Substitutions in a nanobody directed at tRNA (pseudouridine(54)-N(1))-methyltransferase

The surface that this nanobody covered on tRNA (pseudouridine(54)-N(1))-methyltransferase consisted almost entirely of loops. It was rich in glycine and proline, with two leucines and a scattering of histidines and charged side chains. All structures and binding effects described here were computed, and none was measured.

The target sequence was: MSMILTLIWGENLQRRFAIIGHLAPSSGKLNLNDLAGGAGRMDVLVRAVNAALFVSHGIRRDTHVTLLLCGGPGPDRRIWFNGETLAGVRPDERSIAGQIKAILKRPVPPIGTFDEVTQGIFDTGGGLAETLSEWDREGVQLHVLDADGKALDSVVESERIGFLLSDHLPFTETEIQMTAELPRVSLGADWLQGHACVTIVHHGLDSR

The starting nanobody was: EVQLVESGGGLVQAGGSLRLSCVASGISLKDSPTAWYRQPPGNERDWVATILRDYTEYADSVKGRFTVSRDNAKNTLYLQMNSLEPEDTATYYCWDKEAQIWGQGTLVTVSS

Predicted starting complex, target first:
């Protein structure tokens, strides 16, 4: 690889967030008037998408968010918001949740099939294992948010930097085992809501 | 053979209580997300409650009235339903994520 090709790739920096919704439905009915109670805390996920992708004057075009919907019924599902191309979604929880609601009515796609359902929003099957494998192949330097991790300023900048977040529940023992070889990053001693974690990561990286 | 069997349904007057059970065989419920759903007559199946390890979540319509729990020694999921209303009338199903299976359901009828 020539030095010129390396520099070109390094200038296309990406930030990726993967957020596990342990109880969030992967299919079926979603009531937009009851996201906190009737939807396995989909409100946590929606708020994090909003914080990750929207700023006062537009969309963070370097940022991707993948929601891992693990609550069933049926197989796990992922919804990928690609900030590079995202359009037609207002920066509010109801607009974001409306997109998810429409997706949940569709059959879960096969793993490895990324169906673009609206500009910049993709629907696919699979969960954490598939995300880890895919992002490793894509060269994403993935970090797990963990109160016992190293400080955010220890994170080495890379072309594709990733962060794995839990919802309001801690990572399961299986999830901890699956990610055991990944670096842990702390945002402080307190348990923070996902959207706050996203904001802090963005701020920390923006200040470099 | 992996199987979920619900029981405990029946006829109850409004304001009453009922406890549903879902016994699992061929799979352990201990670390699996497991849930209760209900299907009112002529309607879609609605989510009621989920348990994952020590964490529980409830639909707003049942919060404060219903409690999901698990007995790991008996490999059994429970739904304690208090202050029942006619709108709670439905066939109640348990669902297990790891096995991706449903039980056969148990009918709950709440009379006014």
């Amino acid at each position: 690889m020539s030095m010129i090709l390396t520099l070109i790739w390094g200038e296309n920096l990406q930030r990726r967030f993967a957020i596990i919704g342990h109880l969030a439905p992967s299919s079926g009915k979603l009531n937009l008037n009851d996201l906190a109670g009737g939807a396995g805390r989909m409100d946590v996920l929606v708020r994090a998408v909003n914080a990750a992708l929207f700023v006062s004057h537009g969309i963070r075009r370097d940022t991707h968010v993948t929601l891992l919907l693990c609550g069933g019924p049926g197989p796990d599902r992922r919804i990928w918001f690609n900030g590079e191309t995202l359009a037609g979604v207002r920066p509010d929880e109801r607009s974001i949740a409306g997109q998810i609601k429409a997706i949940l009515k569709r059959p879960v796609p096969p793993i490895g099939t990324f169906d673009e359902v609206t500009q910049g929003i993709f629907d696919t099957g699979g969960g954490l294992a598939e995300t880890l494998s895919e992002w490793d192949r894509e060269g994403v330097q993935l970090h797990v948010l963990d109160a016992d991790g190293k400080a955010l300023d220890s994170v080495v900048e890379s072309e594709r930097i990733g962060f794995l977040l839990s919802d309001h529940l801690p990572f399961t023992e299986t999830e901890i085992q699956m990610t055991a070889e990944l670096p842990r990053v702390s945002l402080g001693a307190d348990w923070l809501q996902g959207h706050a974690c996203v904001t802090i990561v963005h701020h920390g990286l923006d200040s470099r | 053979e992996v199987q979920l069997v619900e029981s405990g349904g029946g006829l109850v007057q409004a304001g009453g209580s009922l406890r549903l059970s879902c016994v699992a065989s061929g799979i352990s419920l201990k670390d699996s997300p497991t849930a209760w759903y209900r299907q009112p007559p002529g309607n879609e199946r609605d989510w009621v409650a989920t348990i994952l390890r020590d964490y529980t979540e409830y639909a707003d319509s049942v919060k404060g009235r219903f409690t999901v729990s698990r007995d790991n020694a008996k490999n059994t999921l429970y739904l304690q339903m208090n202050s029942l209303e006619p709108e709670d009338t439905a066939t109640y199903y348990c669902w297990d994520k790891e096995a991706q299976i449903w039980g056969q359901g148990t009918l709950v009828t709440v009379s006014s």

Residues were numbered sequentially along each chain, without an antibody numbering scheme. In the starting model, the binder's CDR2 lay against target His22, Leu23, Arg41 and the stretch from His168 to Pro170. CDR3 met the target loop from Cys70 to Asp76, where framework residues Tyr37 and Trp102 also rested on Pro73. Elsewhere in the framework, Trp47 lay on target Gly38 and Asp46 formed a salt bridge with target Lys29. Each variant was made from, and compared with, the best design at that point, called the parent.

The first substitution was Glu57→His, in CDR2. The glutamate had rested against target Leu23 and Arg41 and formed a hydrogen bond with His168. For this variant, predicted binding was far lower, and the parent was kept. No reliable bound arrangement emerged. Histidine can form hydrogen bonds, but it probably could not replace a flexible, negatively charged group lying beside an arginine.

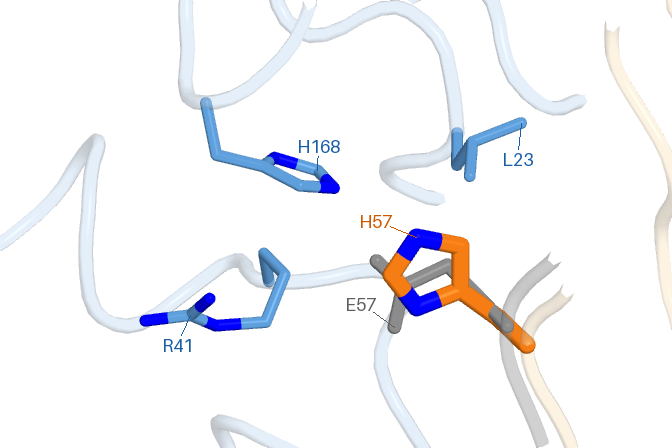
Glu57→His is shown with target Leu23, Arg41 and His168, with the old side chain in gray, the new one in orange and the target's residues in blue. Here and below, any dashes link polar atoms that lie close in one sampled model; only those that persist from model to model count as bonds in the text.

Glu57→Tyr put a larger aromatic side chain at the same site among target Leu23, Arg41 and His168. The substitution was predicted to be very harmful to binding and was dropped. The placement of the binder was again uncertain, which suggested that a bulky ring bearing a hydroxyl was a poor stand-in for the carboxylate.

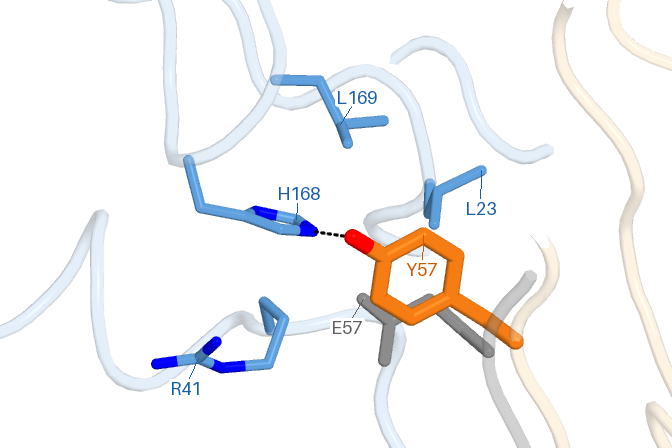
Glu57→Tyr is shown with target Leu23, Arg41, His168 and Leu169.

Trp95→Thr altered a CDR3 residue that had lain across target Gly71, Gly72 and Pro73. This binder was predicted to underperform the parent by a wide margin and was discarded. Its position on the target could not be modelled with confidence. Glycine and proline offer exposed backbone and a nonpolar ring for a broad indole to cover, and threonine was probably too small to do so.

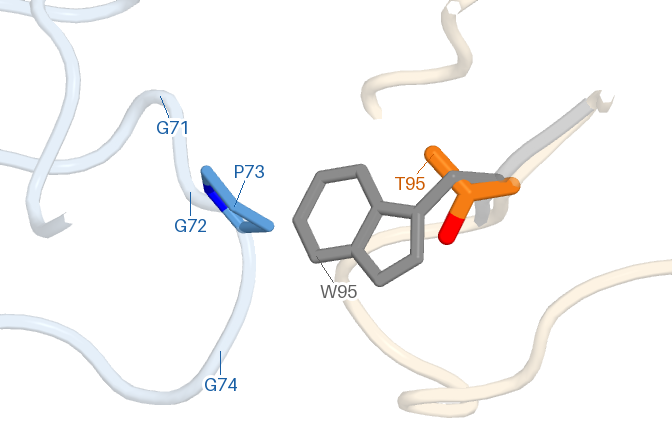
Trp95→Thr is shown with target Gly71, Gly72, Pro73 and Gly74, with the variant laid onto the parent's pose.

Thr50→Tyr enlarged a CDR2 residue that had only grazed target Leu23. So edited, the binder was expected to bind less strongly, and the parent was retained. The tyrosine reached target Leu23 and Leu169, but binder Leu52 lost contact with Leu23, Tyr55 with Pro170, and Glu57 with Arg41. The ring seemed to have made its own contacts by displacing those of its neighbors.

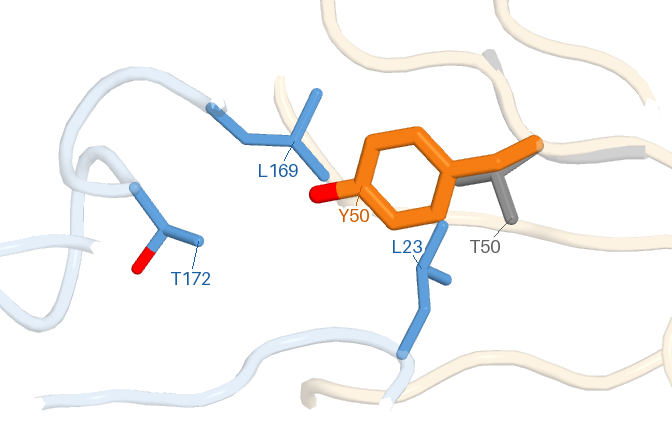
Thr50→Tyr is shown with target Leu23, Leu169 and Thr172, with the parent laid onto the variant's pose.

Glu57→Lys reversed the charge of the residue that touched target Leu23, Arg41 and His168. The predicted interaction was severely undermined, and the substitution was not kept. No dependable model of the complex resulted. Lysine could not accept a hydrogen bond as the carboxylate could, and its positive charge would probably have been repelled by Arg41.

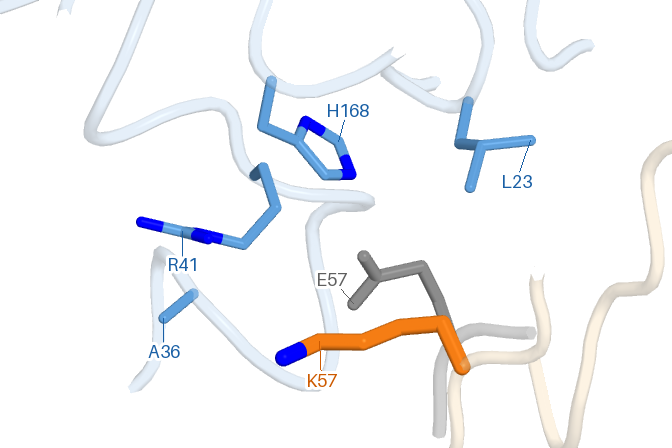
Glu57→Lys is shown with target Leu23, Ala36, Arg41 and His168.

Leu52→Ile moved the branch point of a CDR2 side chain that had been in contact with target His22 and Leu23. Predicted binding held about steady, and the parent stayed in place. Isoleucine still touched His22 but no longer Leu23. The site apparently tolerated either shape of medium-sized aliphatic side chain.

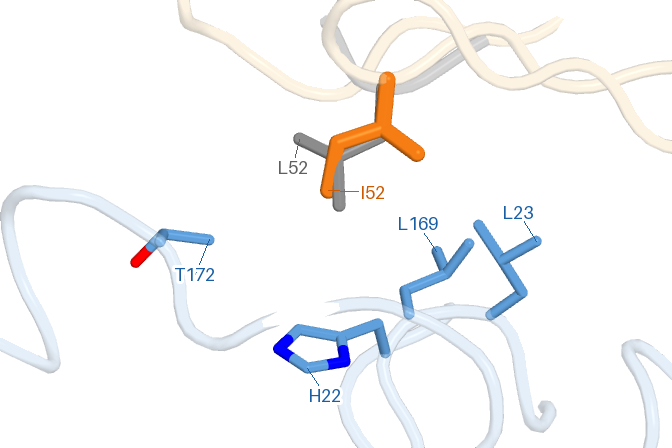
Leu52→Ile is shown with target His22, Leu23, Leu169 and Thr172.

Arg53→Gln removed a positive charge from CDR2, where the arginine had lightly brushed target Phe171, Thr172 and Glu173. The substitution was predicted to benefit binding, and this variant became the parent. Glutamine made no lasting contact with the target, so the contacts did not explain the gain. Possibly a long, charged side chain at the rim had cost more to accommodate than it returned.

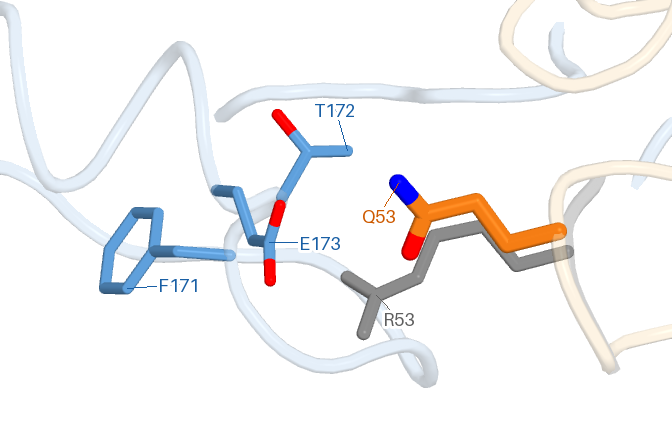
Arg53→Gln is shown with target Phe171, Thr172 and Glu173.

Tyr58→Met replaced a CDR2 ring that had made only marginal contact with target Gly37. The resulting binder was predicted to outbind the parent and succeeded it, now carrying both Gln53 and Met58. Methionine touched Gly37 just as faintly, leaving no evident reason at the interface for the improvement.

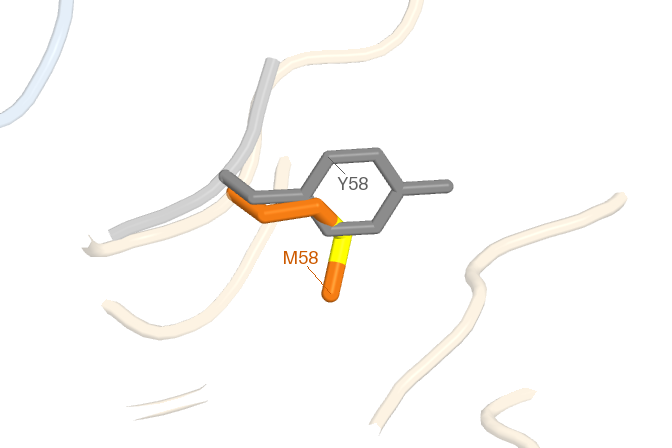
Tyr58→Met is shown with no target residue close enough to be drawn.

Tyr55→Ser shortened a CDR2 residue that had lain over target Leu169 and Pro170. With this substitution, the binder was expected to bind far less strongly, and it was set aside. Serine scarcely reached Leu169 and left Pro170 uncovered. Binder Leu52 gained contact with His22 and Gln53 with Thr172, while Trp47 lost a contact that the parent made with Ala39. The added contacts apparently did not make up for removing an aromatic ring from a nonpolar patch.

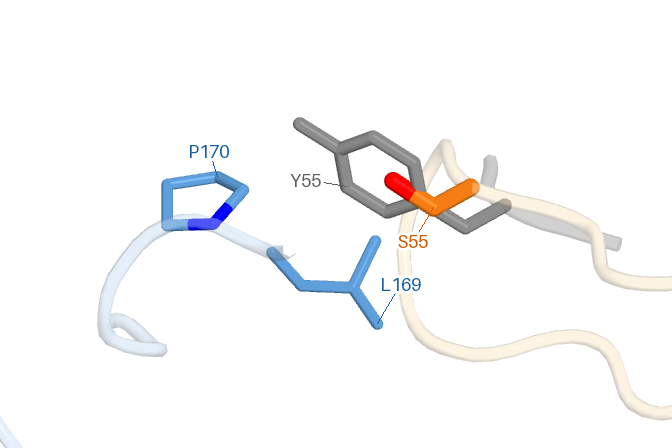
Tyr55→Ser is shown with target Leu169 and Pro170.

Gln100→Val changed a CDR3 residue that had rested on target Gly74 and formed a hydrogen bond with its backbone. The modelled interaction was undermined, and glutamine was retained. Valine had no persistent contact with the target. A glycine offers little besides backbone, and the short, nonpolar valine probably lacked both the reach and the polar group to engage it.

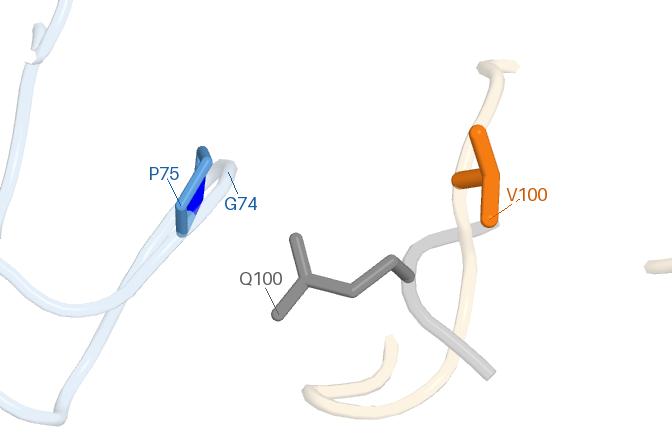
Gln100→Val is shown with target Gly74 and Pro75.

Glu57→Ser trimmed the glutamate, which in the current parent touched target Leu23 and His168 and was hydrogen-bonded to the latter. For this variant, computed binding was much lower, and the parent was unchanged. Serine formed a hydrogen bond with the backbone of target Gly37 instead. Binder Trp47 lost contact with Ala39, and Asp60 lost both its packing and its backbone hydrogen bond with Gly37. A small polar residue thus seemed unable to span the distance to His168 or to keep the neighboring framework seated.

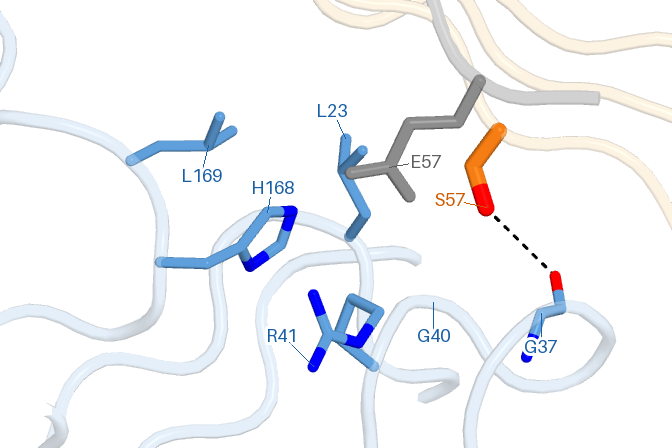
Glu57→Ser is shown with target Leu23, Gly37, Gly40, Arg41, His168 and Leu169.

Thr50→Ser took a methyl group from a residue that, in this parent, sat against target Leu23. The substitution was computed to be beneficial to binding and was carried forward with Gln53 and Met58. Serine kept the contact with Leu23, and binder Leu52 gained one with His22. Taken together with the tyrosine variant, this suggested that space at position 50 was tight and that a smaller residue let its neighbors settle against the target.

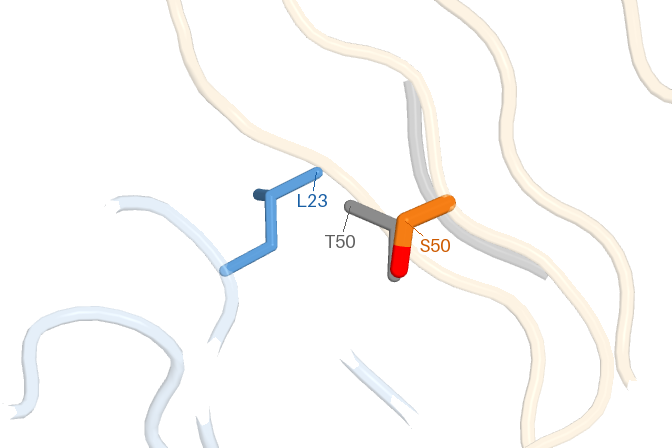
Thr50→Ser is shown with target Leu23.

Tyr55→Ser was then made in the Ser50 parent, where the tyrosine still covered target Leu169 and Pro170. This binder was predicted to fall far short of the parent and was discarded. Serine touched Leu169 but not Pro170. Binder Trp47 also lost contact with Ala39, Leu52 lost contact with Leu23, and Glu57 lost a hydrogen bond to the backbone of Gly40. A large loss in both backgrounds implied that the ring helped to anchor this side of the interface.

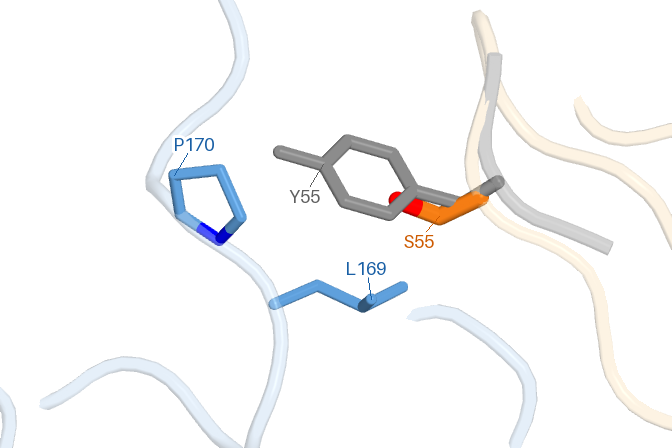
Tyr55→Ser in the Ser50 parent is shown with target Leu169 and Pro170.

Tyr55→Glu exchanged the same ring over target Leu169 and Pro170 for an acidic side chain. The variant was expected to bind less strongly, though the loss was smaller than with serine, and tyrosine was kept. Glutamate touched Leu169 but not Pro170, and no contacts were lost elsewhere. Its methylene groups may have supplied some of the packing that serine could not.

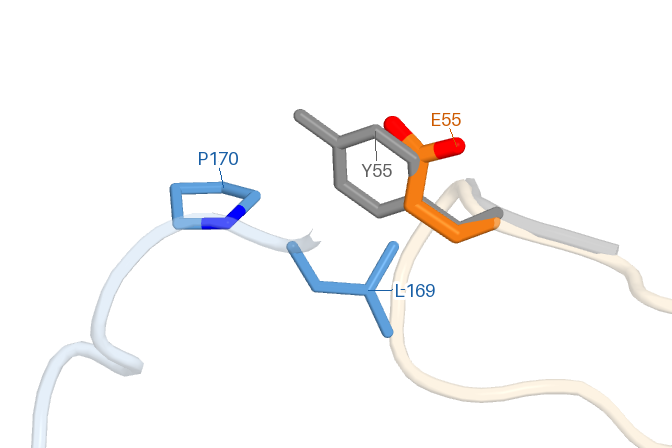
Tyr55→Glu is shown with target Leu169 and Pro170.

Lys97→Arg altered a CDR3 residue that had touched target Cys70, donated a hydrogen bond to its backbone and formed a salt bridge with Asp76. The predicted interaction was essentially undisturbed, and the parent was retained. Arginine reproduced all of these contacts, although binder Asp60 lost its backbone hydrogen bond with target Gly37. Either long, positively charged donor appeared to suit the site.

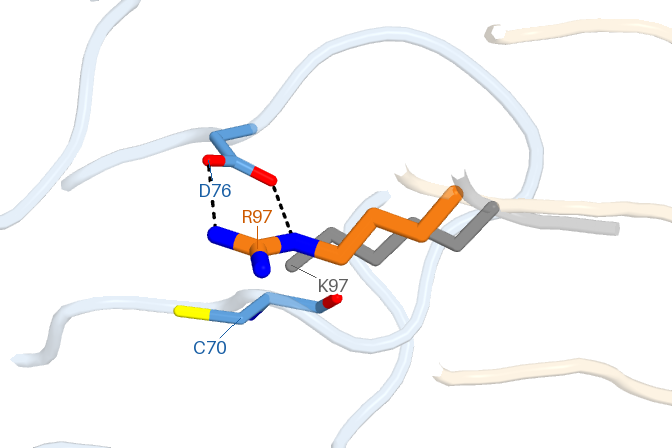
Lys97→Arg is shown with target Cys70 and Asp76.

Met58→Ser shortened a side chain that had only skimmed target Gly37. For this variant, predicted binding was about the same, and methionine stayed. Serine made the same faint contact. The earlier gain at this position may therefore have owed more to removing tyrosine than to any property of methionine.

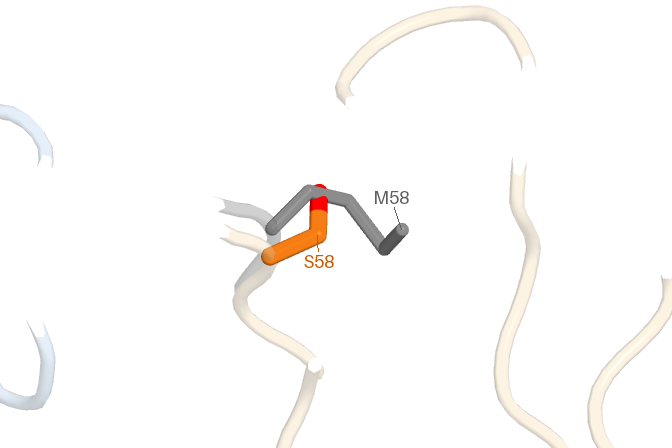
Met58→Ser is shown with no target residue close enough to be drawn.

Glu57→Phe put a nonpolar ring in place of the glutamate, which now lay against target Leu23 and formed hydrogen bonds with His168 and the backbone of Gly40. The substitution was predicted to be highly damaging to binding and was not adopted. No trustworthy bound arrangement was obtained. Phenylalanine could make neither hydrogen bond, and, as with the other replacements, the likely cause was loss of a well-placed carboxylate.

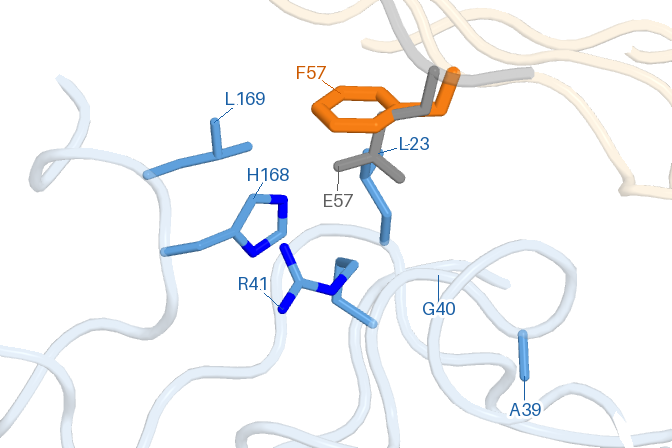
Glu57→Phe is shown with target Leu23, Ala39, Gly40, Arg41, His168 and Leu169.

The best design overall was Thr50→Ser + Arg53→Gln + Tyr58→Met. It was predicted to bind far better than the starting nanobody, and its interface was modelled with confidence.

Its sequence was: EVQLVESGGGLVQAGGSLRLSCVASGISLKDSPTAWYRQPPGNERDWVASILQDYTEMADSVKGRFTVSRDNAKNTLYLQMNSLEPEDTATYYCWDKEAQIWGQGTLVTVSS

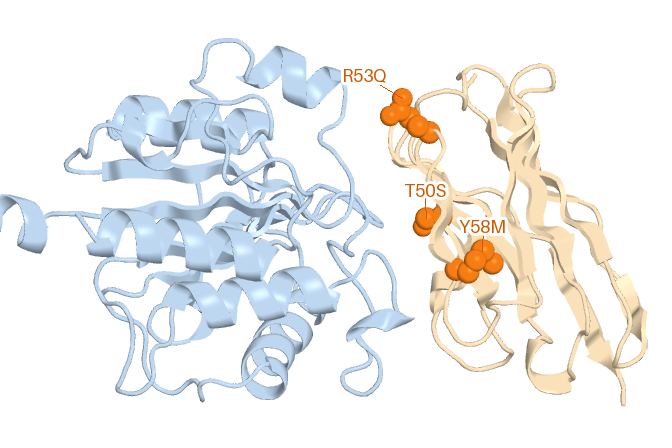
The whole final complex is shown with the target in pale blue, the binder in pale orange and the side chains that differ from the start as orange spheres.

The predictions favored a binder that kept its main anchors. Position 57 called for glutamate, reaching target His168 and the Gly40 backbone, while the aromatic, basic and small replacements all fared far worse. Large aromatic side chains were preferred to the alternatives tried at position 55, over target Leu169 and Pro170, and at position 95, against target Pro73. Position 100 favored glutamine, able to hydrogen-bond with the target's Gly74 backbone. Position 97 accepted lysine or arginine beside target Cys70 and Asp76, and position 52 accepted leucine or isoleucine beside target His22. The framework contacts of Tyr37, Asp46, Trp47, Asp60 and Trp102 were present in the final model, but those residues were not varied.

Around these anchors, the predictions favored less bulk: serine at position 50 against target Leu23, glutamine over arginine at 53, and methionine or serine over tyrosine at 58. The changes to avoid were replacing Glu57, shrinking Tyr55 or Trp95, removing the polar group of Gln100 and crowding position 50 with a ring.